A tyrosine on one strand of Ribonuclease P protein component 4 lay within the site engaged by this nanobody, along with hydrophobic neighbours and a helix rich in charged side chains. All structures and binding outcomes described here were computed, and none was measured.

Target sequence: MIHRNQDPKLQQIARERIDILFREAKLNPEYANRYVFLARKIAMKLNVKIPKEYKMRYCHNCYKYFTSKNVSIRTNAKTKAVEYRCKACGHANRYGYAREKV

Starting nanobody: QVQLVESGGGLVQAGGSLRLSCAASGATSSILATTWFRQAPGKEREFVAAVDFVIDITTYLPSVKGRFTISRDNAKNTVYLQMSSLKPEDTAVYYCGGDTGDSDDPDEMTDYWGQGTQVTVSS

Modelled complex:
Amino acid sequence: MIHRNQDPKLQQIARERIDILFREAKLNPEYANRYVFLARKIAMKLNVKIPKEYKMRYCHNCYKYFTSKNVSIRTNAKTKAVEYRCKACGHANRYGYAREKV
Amino acid sequence: QVQLVESGGGLVQAGGSLRLSCAASGATSSILATTWFRQAPGKEREFVAAVDFVIDITTYLPSVKGRFTISRDNAKNTVYLQMSSLKPEDTAVYYCGGDTGDSDDPDEMTDYWGQGTQVTVSS
Repeated sequence: MIHRNQDPKLQQIARERIDILFREAKLNPEYANRYVFLARKIAMKLNVKIPKEYKMRYCHNCYKYFTSKNVSIRTNAKTKAVEYRCKACGHANRYGYAREKV
Repeated sequence: QVQLVESGGGLVQAGGSLRLSCAASGATSSILATTWFRQAPGKEREFVAAVDFVIDITTYLPSVKGRFTISRDNAKNTVYLQMSSLKPEDTAVYYCGGDTGDSDDPDEMTDYWGQGTQVTVSS
């Protein structure tokens, strides 16, 4: 028997719903924060990961959806990271760039 | 696998212009962000410019702001770095890095790097 949070069919449906929510968040700014909340709830319930392409679209501390008005992008040369700094709460999503890939 | 190929480098006189290209292959229309870096011999890799195509934000190293501009041609899946008013201190190998969102580490930039393209600015 497969638990619901390990059922591949339910997990695929969850991924499709997450895709729809992030597409709608881009199109509907007034609801975008609610869509991020719903996507995170679905991901936790069905034990699926939110893809990085969507994770980059919101603050990892306060979960507000990023717009050009509420985030800044900077680099930190000491840590070799690109920082997405949320203007609402001050948290920075950090993405390293020091490693070469082959 | 995603491959990034830089081109457009060369030798140019101070005050001149070049346009670097960063072309993505491997069938990815999901490049979320492009970052340009440069490295001169014996020096550390230096951030030059970045653009996030999803939230439409661009940032530049202060010393190149106003002289360098990032743009994109979606039909060619290519990002450009237009460099103008070039100075000898801009001499370096220029690399583009792309973030496609396939990293397992949520806090790590996906570091697909090209081979680099040499820019040499003479006095």

Residues are numbered sequentially along each chain, not by an antibody scheme. At the start, that tyrosine, target Tyr84, met the binder's CDR2, while CDR3 paired with the backbone of target Gly96.

Step 1 made Leu32Ile + Asp52Tyr + Ile55Tyr + Asp111Glu, and computed binding went down sharply. In CDR2, Asp52 had hydrogen-bonded to target Tyr84, and Ile55 had rested against target Phe66 and Tyr84. Leu32 in CDR1 had touched target Glu53, while Asp111 in CDR3 was peripheral. The variant could not be placed reliably, so crowding by the two new rings was only a possible cause.

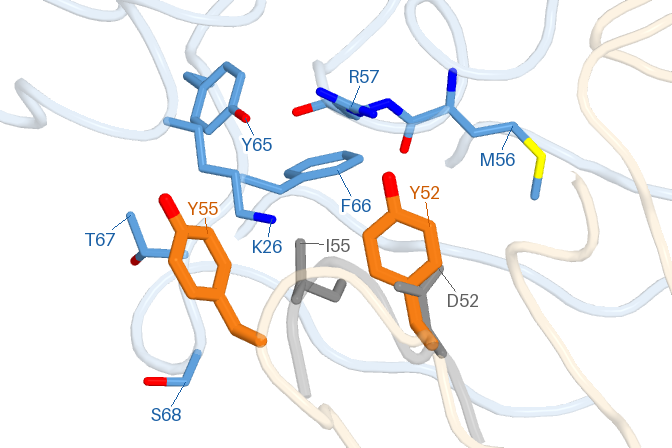
Asp52Tyr and Ile55Tyr are shown near target Met56, Arg57 and Phe66, with old side chains gray, new ones orange and target residues blue. In every panel, a dashed line is a polar contact in that particular model; some don't hold up in repeat predictions, and the text doesn't count them.

Step 2 tried Ile55Lys alone, which was predicted to bind far worse. No dependable pose remained. Since the isoleucine had lain against the rings of target Phe66 and Tyr84, the likely cost was putting a charge where it would have to shed water.

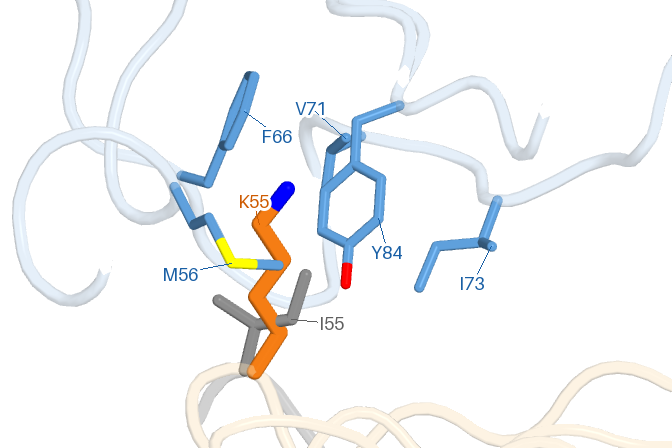
Ile55Lys is laid onto the parent's pose beside target Phe66, Val71, Ile73 and Tyr84.

In step 3, Pro106Glu + Glu108Gly + Met109Leu + Thr110Val came out ahead in the prediction and became the parent, the design on which further mutations were made. All four lay in CDR3. Glu106 formed a salt bridge with target Lys55, which the proline had only grazed. Leu109 kept methionine's contacts with target Val82, Tyr95 and Gly96 and added Tyr97. Gly108 retained the backbone hydrogen bond to target Lys52, and position 110 stayed marginal. The charge pair and the wider packing were both plausible contributors, but neither was tested alone.

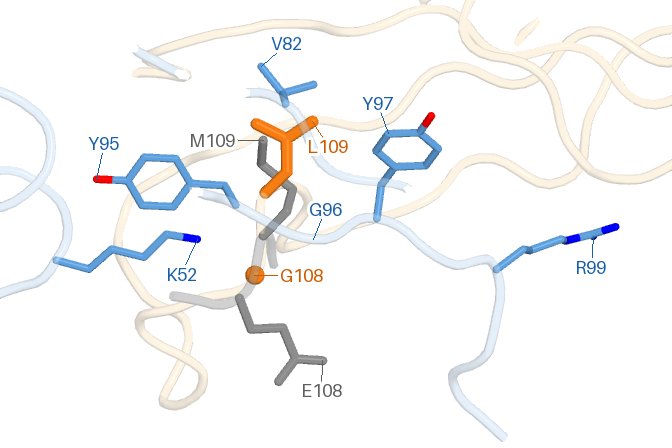
Met109Leu and Glu108Gly appear with target Lys52, Val82, Tyr95, Gly96 and Tyr97.

With Asp52Pro + Ile55Tyr + Thr59Arg + Gly101Ala, step 4 was much less likely to bind, by the model. In the parent, Asp52 paired with target Arg57 as well as Tyr84, Ile55 lay on the aromatic patch, and Thr59 hydrogen-bonded to the backbone of target Ile73. Gly101 made little contact. Disturbing three CDR2 contacts together probably explained why no trustworthy pose emerged.

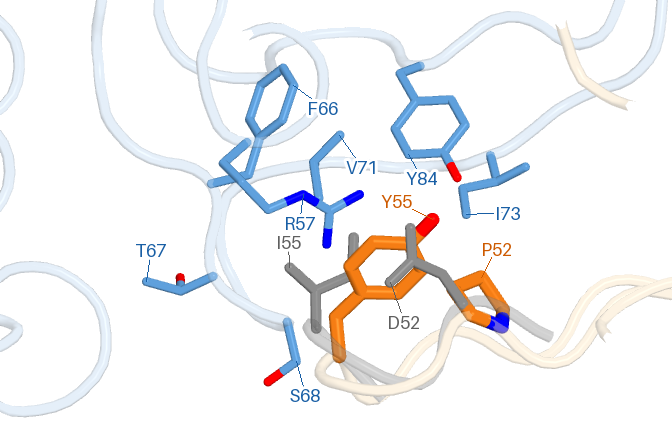
Ile55Tyr and Asp52Pro are overlaid on the parent's pose near target Arg57, Phe66 and Tyr84.

Step 5 introduced Ile57Leu + Asp107Leu + Gly108Val + Leu109Ile, and computed binding went down. Leu57 in CDR2 traded target Ser68 for Ser72, and Ile109 traded target Tyr97 for Met56. The backbone hydrogen bonds from binder positions 107 to 109 survived. Elsewhere, binder Ile55 left target Tyr84 and binder Asp111 lost a salt bridge to target Lys52, which suggested that the repacking had costs beyond the mutated sites.

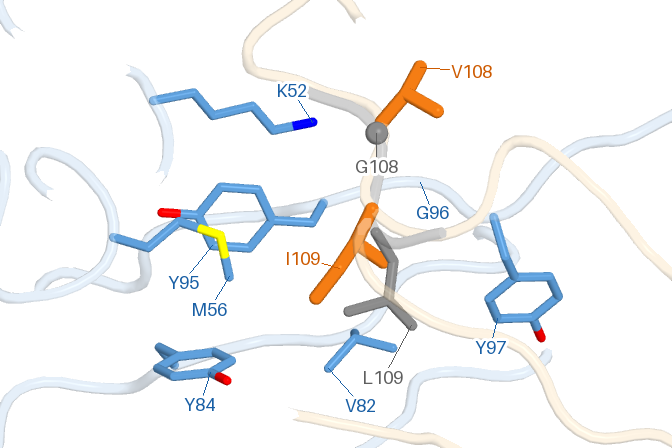
Leu109Ile and Gly108Val are drawn with target Lys52, Met56, Val82, Tyr95 and Tyr97.

Asp52Gly + Asp99Tyr + Gly108Glu + Leu109Asp, step 6, fell far behind in the prediction. It removed the acids that had paired with target Arg57 and Lys52, and added one at position 108, where the contact had been through the backbone. Another replaced the leucine lying among target Val82, Tyr95 and Tyr97, a poor setting for a carboxylate. Without a reliable pose, these effects could not be separated.

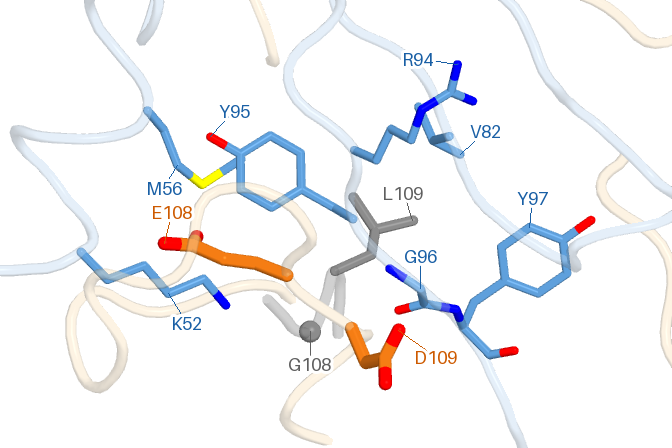
Leu109Asp and Gly108Glu are superimposed on the parent's pose by target Lys52, Val82, Tyr95 and Tyr97.

Step 7, Leu32Tyr + Asp56Glu + Thr59Met + Glu106Tyr, was predicted to bind worse. Tyr32 added contact with target Met56, while Glu56 in CDR2 found no lasting partner. Met59 spread across target Ile73, Arg74 and Thr75 but lacked threonine's hydrogen bond. Tyr106 exchanged the salt bridge to target Lys55 for packing and a hydrogen bond to the backbone of target Ile50. The broader contact apparently did not repay what was lost.

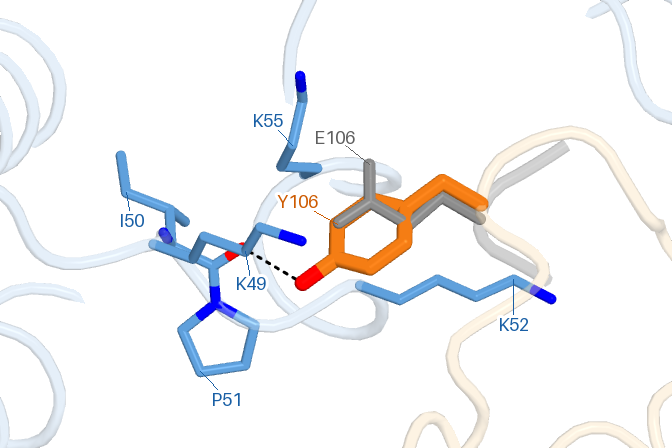
Glu106Tyr is shown among target Ile50, Pro51, Lys52 and Lys55.

Step 8 made Ser29Arg + Leu109Gln, and computed binding went up, so both were carried forward. In CDR1, where serine had no stable partner, Arg29 reached target Glu53 and formed a salt bridge. Gln109 gave up leucine's packing and its bond to target Gly96, using its backbone to bond to target Lys52 instead. The nanobody shifted, bringing its Thr35 against target Val82 and breaking the bridge from its Glu106 to target Lys55. The gain could have come from either mutation or from the new seating.

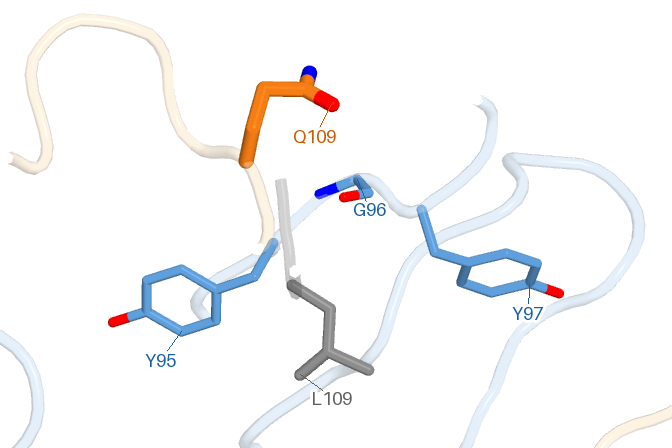
Leu109Gln appears beside target Tyr95, Gly96 and Tyr97, with the old binder laid onto the new pose.

Ile55Val, alone in step 9, made the design more likely to bind, by the model, and gave the new parent. Valine kept target Phe66, Thr67 and Val71 but no longer reached Tyr84. The pose moved again: framework Glu44 gained a salt bridge with target Lys80, and binder Arg29 settled against target Glu53. A side chain one carbon smaller, yet still hydrophobic, may have allowed a better overall fit.

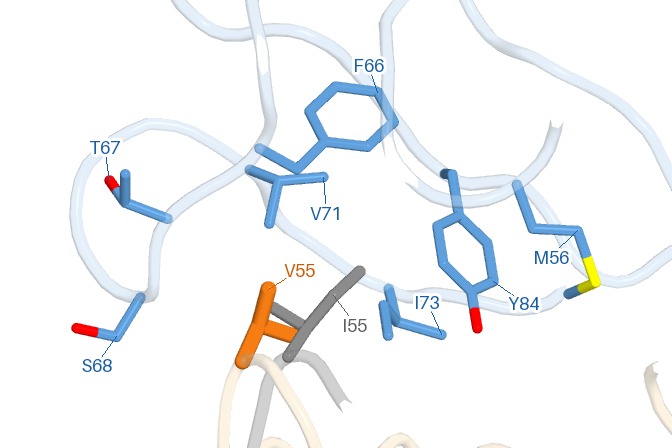
Ile55Val is drawn with target Phe66, Thr67, Val71 and Tyr84.

In step 10, Asp52Leu + Gln109Leu came out behind in the prediction. Leu52 lay against target Ile73 and Tyr84 but could make neither of aspartate's polar bonds. Leu109 regained its earlier hydrophobic contacts, while a change of pose parted binder Arg29 from target Glu53. The lost polar pairings seemed to outweigh the added packing.

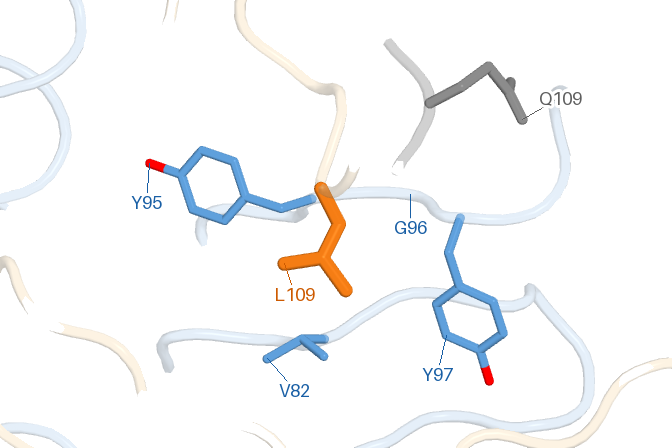
Gln109Leu is shown near target Val82, Tyr95 and Tyr97, with the old binder placed on the new pose.

Step 11 combined Val54Ala + Asp99Tyr + Gly108Phe + Tyr112Phe and was predicted to bind much worse. Ala54 in CDR2 still touched target Arg57, Tyr99 extended from target Met56 to Lys52 and Tyr95, and position 112 stayed off the interface. The parent's Gly108 had by now made backbone hydrogen bonds to both target Arg94 and Gly96, and Phe108 kept only the second. Framework Glu44 and Arg45 also lost contacts. In this pose, glycine may have permitted a backbone shape that larger residues resisted.

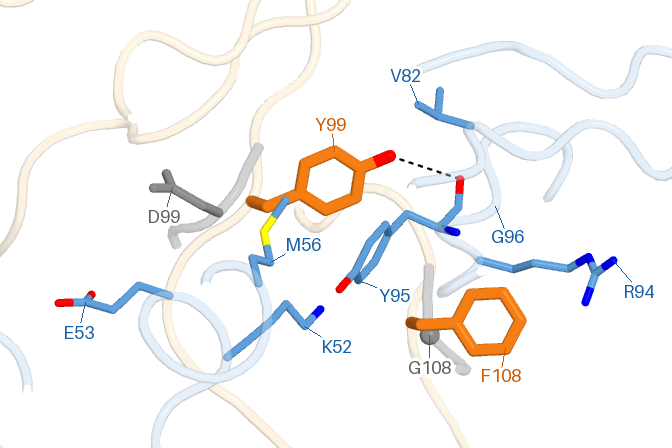
Gly108Phe and Asp99Tyr appear with target Lys52, Met56, Arg94, Tyr95 and Gly96.

After Ser103His + Asp104Ser + Glu106His + Gly108Gln in step 12, computed binding went down steeply. Along CDR3, His103 only brushed target Lys52, where serine had packed, and Ser104 lost the salt bridge to target Lys49 and the backbone bond to target Lys55. His106 bonded to target Lys49 instead of His60. Gln108, like phenylalanine, lost the backbone bond to target Arg94. Removing two acids beside a lysine-rich surface probably added to the damage.

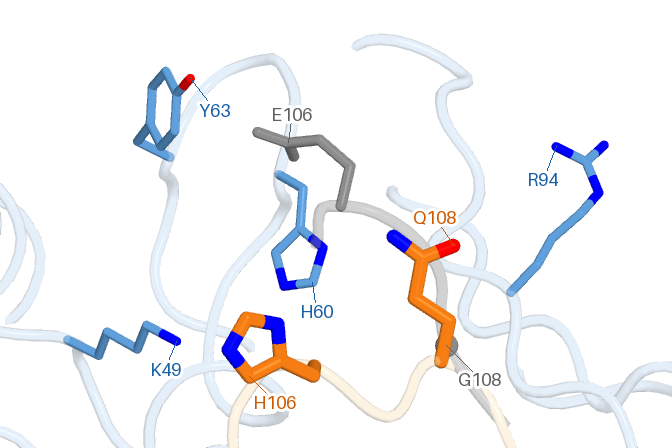
Gly108Gln and Glu106His are drawn near target Lys49, His60, Tyr63 and Arg94.

Step 13 tested Asp52Gln by itself, leaving the design far less likely to bind, by the model. Glutamine still touched target Tyr84 and found the backbone of target Met56, but it lost both the hydrogen bond to that tyrosine and the salt bridge to target Arg57. The binder moved, and its Glu44 separated from target Lys80. This was the most direct evidence that the short carboxylate helped set the pose.

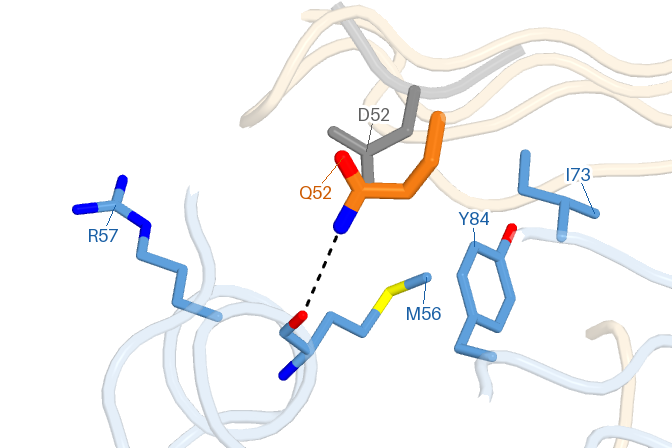
Asp52Gln is shown with target Met56, Arg57, Ile73 and Tyr84.

Val54Ala + Thr59Arg + Asp111Asn + Tyr112Gly put step 14 far behind in the prediction. Arg59 lost the hydrogen bond to the backbone of target Ile73 and brought a positive charge close to target Arg74. Asn111 lost the salt bridge to target Lys52, and framework Arg45 lost contacts with the target's tail. Contacts at binder positions 54 and 112 were unchanged, so the charge changes were the likelier causes.

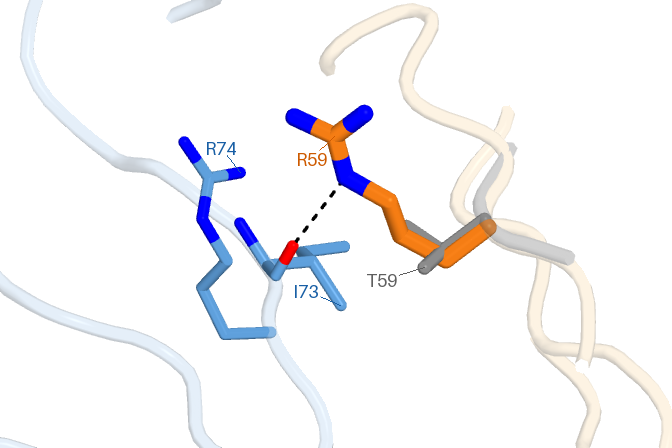
Thr59Arg appears beside target Ile73 and Arg74.

Step 15 made Ala33Leu + Asp52Pro + Val55Met + Glu106Thr, which was predicted to bind far worse. Ala33 in CDR1 had skimmed target Met56, Arg57 and Tyr84, Val55 had sat against target Phe66, and the backbone of Glu106 had bonded to target His60. No credible pose was found, though losing Asp52 while enlarging nearby side chains offered a reasonable explanation.

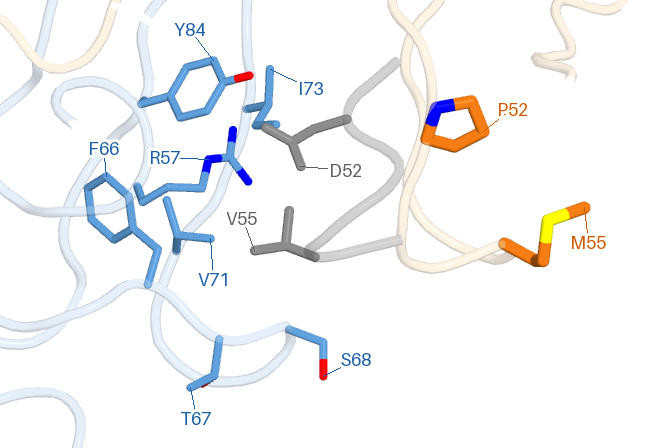
Val55Met and Asp52Pro are laid onto the parent's pose near target Arg57, Phe66, Val71 and Tyr84.

With Ile57Lys + Gln109Leu in step 16, computed binding went down by a wide margin. Ile57 had covered target Val71 and Ile73, and Gln109 had contacted target Lys52 and Gly96. The variant's placement was uncertain. Because Leu109 had allowed a defined pose in earlier designs, suspicion fell mainly on the lysine facing a hydrophobic strand.

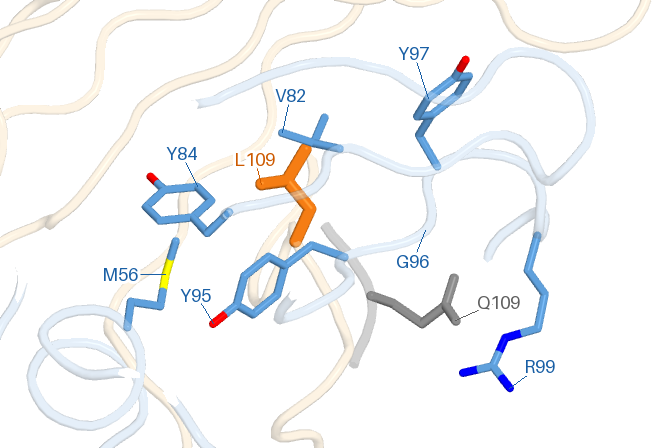
Gln109Leu is overlaid on the parent's pose with target Val82, Tyr95, Gly96 and Tyr97.

The best design was the one from step 9, which was predicted to bind far better than the start and had a confidently modelled interface. It carried Ser29Arg + Ile55Val + Pro106Glu + Glu108Gly + Met109Gln + Thr110Val.

Final nanobody: QVQLVESGGGLVQAGGSLRLSCAASGATRSILATTWFRQAPGKEREFVAAVDFVVDITTYLPSVKGRFTISRDNAKNTVYLQMSSLKPEDTAVYYCGGDTGDSDDEDGQVDYWGQGTQVTVSS

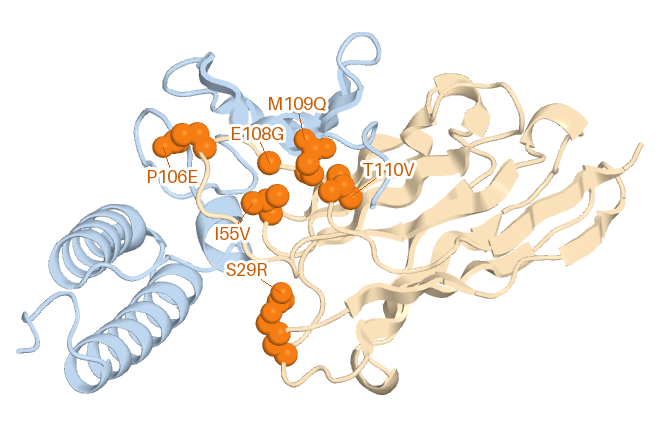
The whole final complex is shown with the target pale blue, the binder pale orange and the side chains that differ from the start as orange spheres.

The predictions favored a CDR2 with aspartate at 52, pairing with target Arg57 and Tyr84, and a small hydrophobic residue at 55, where valine beat isoleucine. Single mutations supported both choices. On the weaker evidence of combined mutations, they favored Ile57 over target Val71 and Ile73, Thr59 bonded to that strand's backbone, and Arg29 in CDR1 facing target Glu53.

In CDR3, the favored design placed acids at 104 and 111 opposite target Lys49 and Lys52. Its Gly108 and Val110 paired by backbone with the target strand carrying Arg94 and Gly96, with Gln109 between them and the valine lying against target Tyr95 and Tyr97. Framework Phe37, Glu44, Arg45 and Phe47 extended the interface toward target Lys80, Tyr97 and the tail. The predictions argued against replacing binder Asp52 or putting lysine at 55 and, less directly, against positive charge at 57 or 59, bulk at 108, and trading salt bridges for extra packing.